# Editing an antibody Fv against a Litoreibacter monooxygenase

The target is antibiotic biosynthesis monooxygenase from Litoreibacter.

Target sequence: MTINTGPQVAEIVTFTLKDGTDQSAFLATLRATQSWVDGMPGFLGRQVTRGADGRWTDNILWANAACAKAAQDSFGRQTFAPDMGEALNHETLEMRHETVFMAAP

Starting Fv, with heavy (HC) and light (LC) chains each numbered sequentially: VH: EVQLVQSGAEVKKPGESLKISCKGSGYTFTDYYIGWVRQMPGKGLEWMGDINPGNSETYYSEKFKVQVTISADKSISTAYLQWSSLKASDTAMYYCARFYLGGGINAGYWGQGTLVTVSS VL: DIVMTQTPLSLSVTPGQPASISCRSSQSLLDLAGKNQLHWYLQKPGQSPQLLIYEASNRAEGVPDRFSGSGSGTDFTLKISRVEAEDVGVYYCMQGVYAPATFGQGTKVEIK

All structures and outcomes here are model predictions, so experiments might show something different.

## Step 1: HC isoleucine 105 to methionine, LC leucine 30 to histidine

HC Ile105, in CDR-H3, has no stable contact, while LC Leu30, in CDR-L1, rests against target His90.

Predicted affinity increases, and this design becomes the incumbent, the best so far. HC Met105 reaches target Arg77, LC His30 adds a hydrogen bond to its packing with target His90, and HC Leu101 gains a backbone hydrogen bond to target Lys69. Methionine's reach or histidine's polar ring could be responsible.

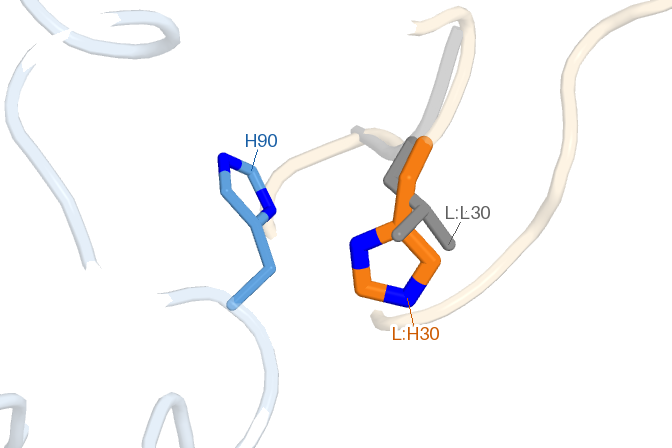
LC leucine 30 to histidine beside target His90, with the old side chain gray, the new one orange and the target blue. Only one of the repeated predictions is pictured each time, with dashes for its possible hydrogen bonds; only those that persist from model to model count as bonds in the text.

## Step 2: LC histidine 30 to glutamine, LC aspartate 31 to leucine

LC His30 bonds to target His90, and neighboring LC Asp31 grazes target His90 and Leu93.

The pair decreases predicted affinity and is dropped. LC Leu31 meets target Phe75, but LC Gln30 loses the hydrogen bond, and the HC loses contacts with target Arg77 and Lys69. The new hydrophobic contact apparently cannot repay these losses.

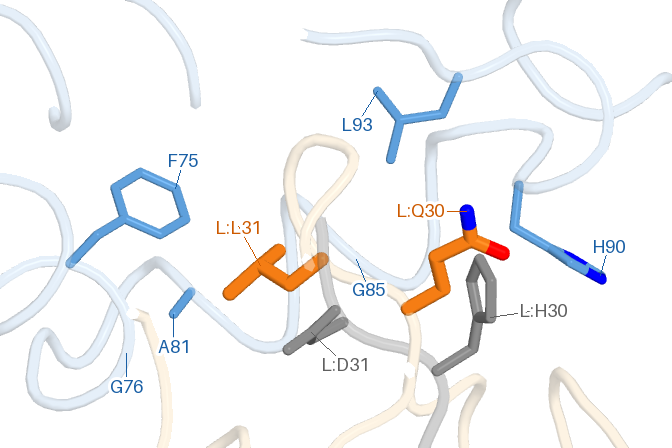
LC histidine 30 to glutamine and aspartate 31 to leucine, near target Phe75, His90 and Leu93.

## Step 3: HC aspartate 50 to glutamine, HC leucine 101 to tyrosine

HC Asp50, in CDR-H2, forms a salt bridge with target Arg77. HC Leu101, in CDR-H3, contacts target Lys69 and Asp73.

Predicted affinity decreases sharply, and the incumbent stays. No reliable pose emerges. Neutral glutamine cannot keep the salt bridge, a plausible cause, though tyrosine's bulk may contribute.

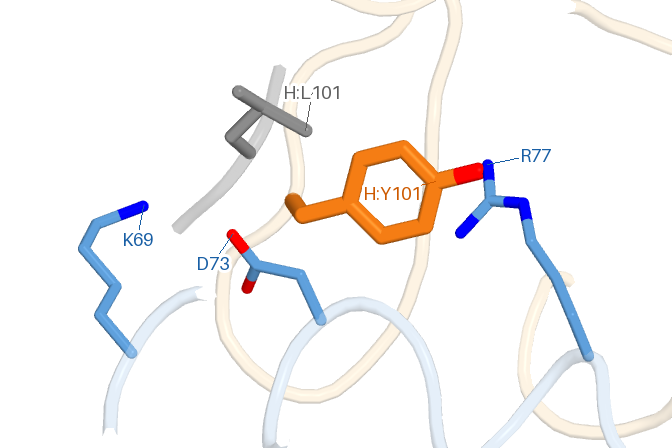
HC leucine 101 to tyrosine, overlaid on the incumbent's pose near target Lys69, Asp73 and Arg77.

## Step 4: HC tyrosine 33 to arginine, LC tyrosine 98 to leucine

HC Tyr33, in CDR-H1, lies against target Arg77. LC Tyr98, in CDR-L3, covers target Ala81 and Pro82.

A large decrease in predicted affinity rules out this variant, which cannot be placed confidently. The new arginine may repel target Arg77, and leucine lacks the flat ring that suits packing against proline.

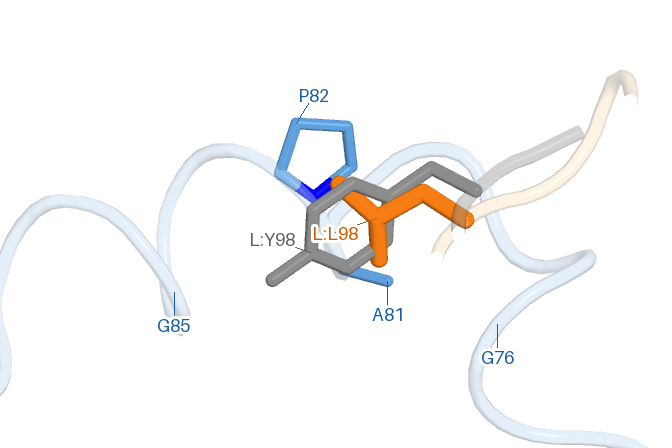
LC tyrosine 98 to leucine, overlaid on the incumbent's pose near target Ala81 and Pro82.

## Step 5: HC glycine 102 to alanine, HC glycine 103 to arginine

Both CDR-H3 glycines brush target Asp73, and HC Gly102 also grazes target Lys69.

Predicted affinity decreases, so the glycines stay. HC Ala102 packs against target Lys69 and makes a backbone hydrogen bond to target Asp73, but HC Arg103 finds no steady partner. HC Leu101 and LC Gln27 lose hydrogen bonds, and HC Met105 leaves target Arg77. The loop may need glycine's backbone freedom.

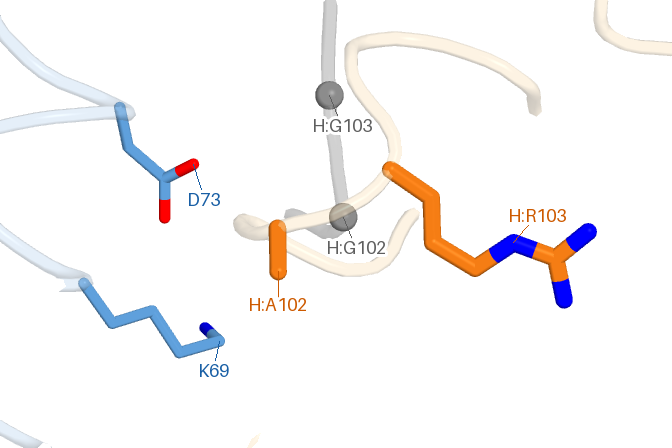
HC glycine 102 to alanine and glycine 103 to arginine, near target Lys69 and Asp73.

## Step 6: HC glutamate 57 to lysine, HC alanine 107 to leucine

HC Glu57, in CDR-H2, skims target Ser74 and Gln78. HC Ala107, in CDR-H3, has no lasting contact.

Here predicted affinity decreases greatly, and neither edit is kept. The pose is uncertain, so one can only suspect that added positive charge suits a site containing target Arg77 poorly.

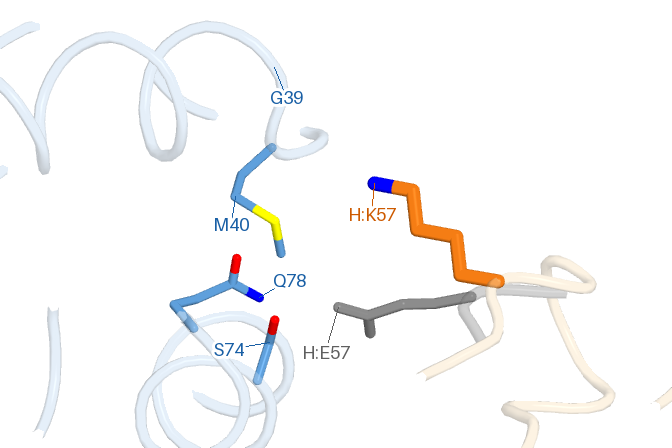
HC glutamate 57 to lysine, overlaid on the incumbent's pose near target Ser74 and Gln78.

## Step 7: HC phenylalanine 99 to leucine, HC leucine 101 to glutamine

In CDR-H3, HC Phe99 just reaches target Arg77, while HC Leu101 has its backbone bond to target Lys69 and leans on target Asp73.

An increase in predicted affinity makes this the new incumbent. HC Leu99 still only grazes target Arg77, and HC Gln101 lies along target Lys69. Glutamine may suit these charged surroundings, but the contacts do not clearly explain the gain.

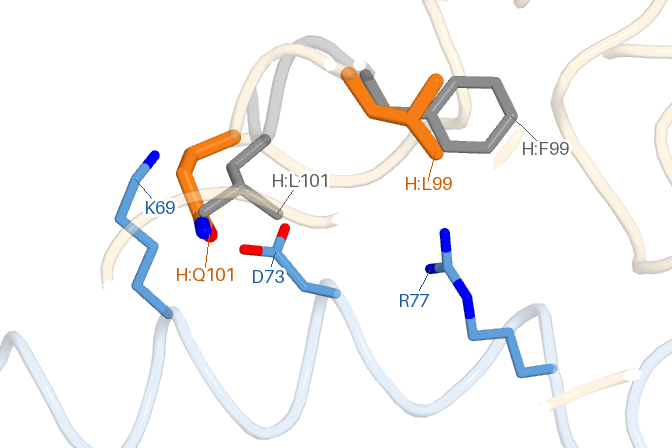
HC phenylalanine 99 to leucine and leucine 101 to glutamine, near target Lys69, Asp73 and Arg77.

## Step 8: HC glutamate 57 to threonine, LC tyrosine 98 to tryptophan

HC Glu57 now hydrogen-bonds to target Ser74, and LC Tyr98 still covers target Ala81 and Pro82.

Predicted affinity decreases steeply, leaving the incumbent in place. There is no dependable pose to inspect. Tryptophan may be too large for this helical surface, although the edits cannot be separated.

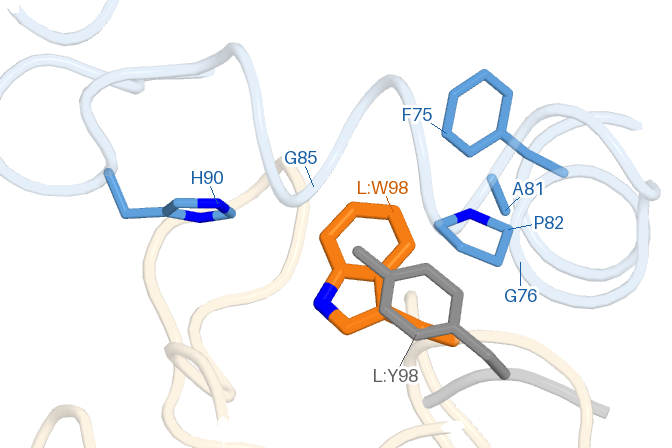
LC tyrosine 98 to tryptophan, near target Ala81, Pro82 and Gly85.

## Step 9: HC glycine 103 to valine, LC leucine 32 to phenylalanine

HC Gly103 makes a backbone hydrogen bond to target Asp73. LC Leu32, in CDR-L1, sits against hydrophobic target Phe75 and Leu93.

The variant is set aside because predicted affinity decreases. LC Phe32 keeps both partners and adds target Met84 and Leu88, while HC Val103 trades the bond for packing against target Gln72. Branched valine may restrict the loop enough to outweigh the broader contact.

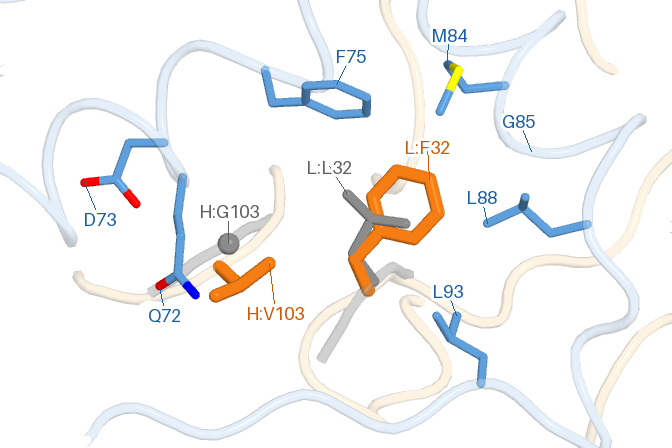
HC glycine 103 to valine and LC leucine 32 to phenylalanine, near target Gln72, Phe75, Met84, Leu88 and Leu93.

## Step 10: HC glutamate 57 to glycine, LC alanine 99 to phenylalanine

HC Glu57 bonds to target Ser74. LC Ala99, in CDR-L3, touches target Arg77 and bonds backbone to backbone with target Gly76.

Predicted affinity is essentially unchanged, and the incumbent remains. HC Gly57 loses contact, while LC Phe99 preserves both interactions. Unless opposing effects cancel, the bond to target Ser74 seems dispensable, which points toward tryptophan as the problem in step 8.

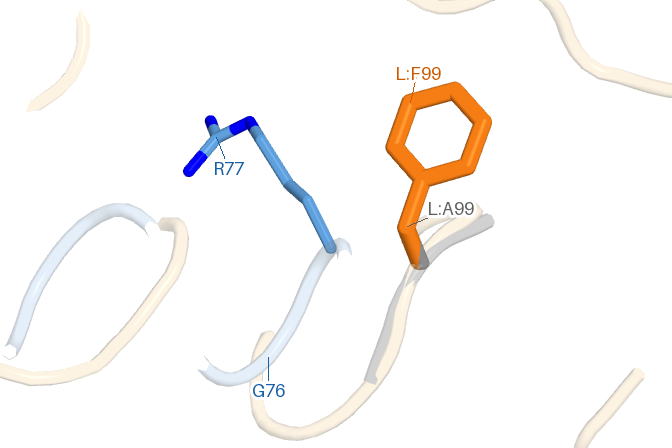
LC alanine 99 to phenylalanine, near target Gly76 and Arg77.

## Step 11: HC leucine 99 to aspartate, HC alanine 107 to leucine

HC Leu99 lightly touches target Arg77, and HC Ala107 has no steady partner.

Together the edits increase predicted affinity, and both enter the incumbent. Neither new residue holds a target contact. However, HC Gly103 and Gly104 gain backbone hydrogen bonds to target Arg77, as HC Gly102 loses its bond to target Asp73. The benefit is probably indirect, through loop shape or negative charge near the arginine. Tolerance of HC Leu107 also casts suspicion on the lysine in step 6.

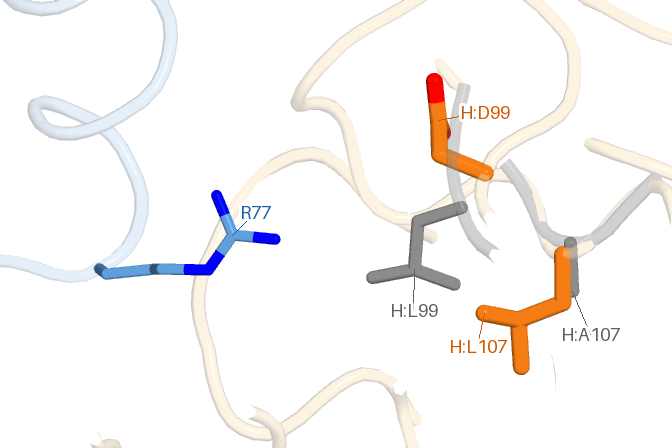
HC leucine 99 to aspartate and alanine 107 to leucine, shown with target Arg77.

## Step 12: HC aspartate 50 to glutamine, LC tyrosine 98 to methionine

HC Asp50 pairs with target Arg77, while LC Tyr98 rests on target Ala81 and Pro82.

The result is a large decrease in predicted affinity, with no trustworthy pose, and the incumbent stands. Losing the salt bridge, the aromatic ring or both could explain it.

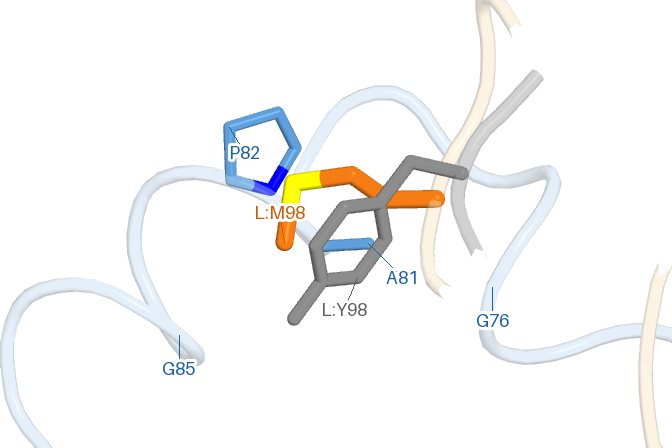
LC tyrosine 98 to methionine, near target Ala81 and Pro82.

## Step 13: HC methionine 105 to tryptophan, LC tyrosine 98 to phenylalanine

HC Met105 flanks target Arg77, and LC Tyr98 contacts target Ala81 and Pro82.

Predicted affinity decreases sharply, so both edits are discarded. The new rings keep those partners, with HC Trp105 adding target Gly76 and LC Phe98 adding target Gly85. Yet HC Gly103 and Gly104 lose their bonds to target Arg77, as does LC Gln27 to target Glu86. Tryptophan may displace the loop, and the missing tyrosine hydroxyl may also matter.

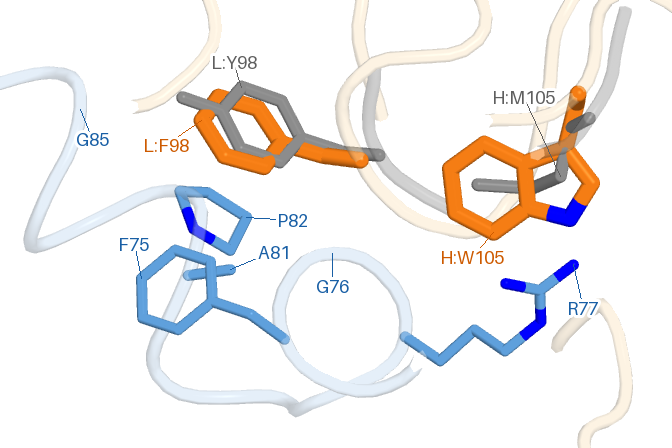
HC methionine 105 to tryptophan and LC tyrosine 98 to phenylalanine, near target Gly76, Arg77, Ala81 and Pro82.

## Step 14: HC glycine 103 to isoleucine, LC leucine 32 to tyrosine

HC Gly103 bonds to target Arg77, and LC Leu32 touches target Phe75 and Leu93.

With these edits predicted affinity decreases, and the incumbent holds. LC Tyr32 packs against target Val13 and Phe75 and hydrogen-bonds to target Asp58. Meanwhile, HC positions 103 and 104 lose their bonds to target Arg77, and LC Gln27 loses contacts. As in step 9, disturbing the loop may cost more than a larger ring offers.

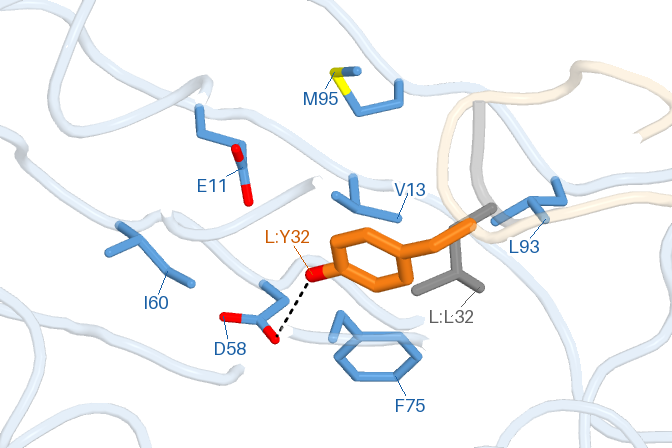
LC leucine 32 to tyrosine, near target Val13, Asp58, Phe75 and Leu93.

## Step 15: HC glycine 103 to histidine, LC tyrosine 98 to valine

HC Gly103 holds target Arg77 through its backbone, while LC Tyr98 lies over target Ala81 and Pro82.

Predicted affinity decreases greatly, and neither edit is retained. Those contacts survive, and HC His103 adds packing with target Asp73. In CDR-L1, LC Ser28 meets target His90, but LC Gln27 and His30 lose hydrogen bonds to target Pro82 and His90, respectively. Smaller valine may let the LC shift, though histidine could share the blame.

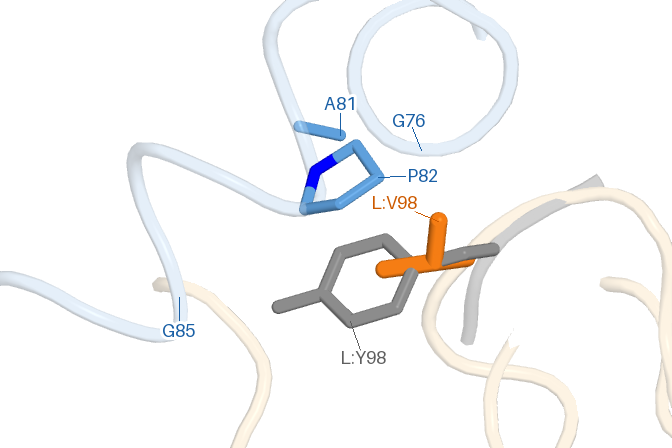
LC tyrosine 98 to valine, near target Ala81 and Pro82.

## The final design

The best design is the incumbent from step 11, whose predicted affinity is far above that of the start. It carries HC Asp99, Gln101, Met105 and Leu107 with LC His30, and its interface is modelled confidently.

Final sequence: VH: EVQLVQSGAEVKKPGESLKISCKGSGYTFTDYYIGWVRQMPGKGLEWMGDINPGNSETYYSEKFKVQVTISADKSISTAYLQWSSLKASDTAMYYCARDYQGGGMNLGYWGQGTLVTVSS VL: DIVMTQTPLSLSVTPGQPASISCRSSQSLHDLAGKNQLHWYLQKPGQSPQLLIYEASNRAEGVPDRFSGSGSGTDFTLKISRVEAEDVGVYYCMQGVYAPATFGQGTKVEIK

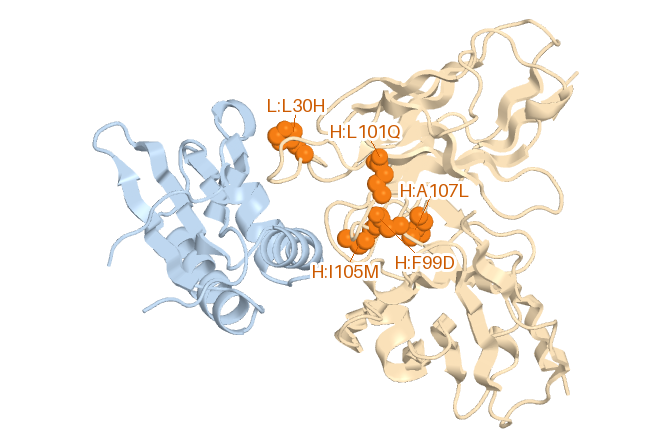
The final complex, with the target pale blue, the binder pale orange and side chains that differ from the start as orange spheres.

## What this target wants from a binder

The predictions favor surrounding target Arg77 with an acid at HC 50, tyrosines at HC 33 and 59, flexible methionine at HC 105, and glycines at HC 103 and 104 for backbone hydrogen bonds. HC Asp99 and Leu107, tested as a pair, appear to support this arrangement.

On the LC, they favor tyrosine at 98 over target Ala81 and Pro82, and hydrophobic leucine at 32 against target Phe75 and Leu93. Hydrogen bonds run from LC His30 to target His90, from LC Gln27 to target Pro82 and Glu86, and from the backbone of LC 99, whether alanine or phenylalanine, to target Gly76.

They disfavor designs that neutralize HC Asp50, add positive charge at HC 33 or 57, or replace HC Gly103 or LC Tyr98, although paired edits leave individual blame uncertain. Extra packing does not appear to pay when existing hydrogen bonds are lost along the way.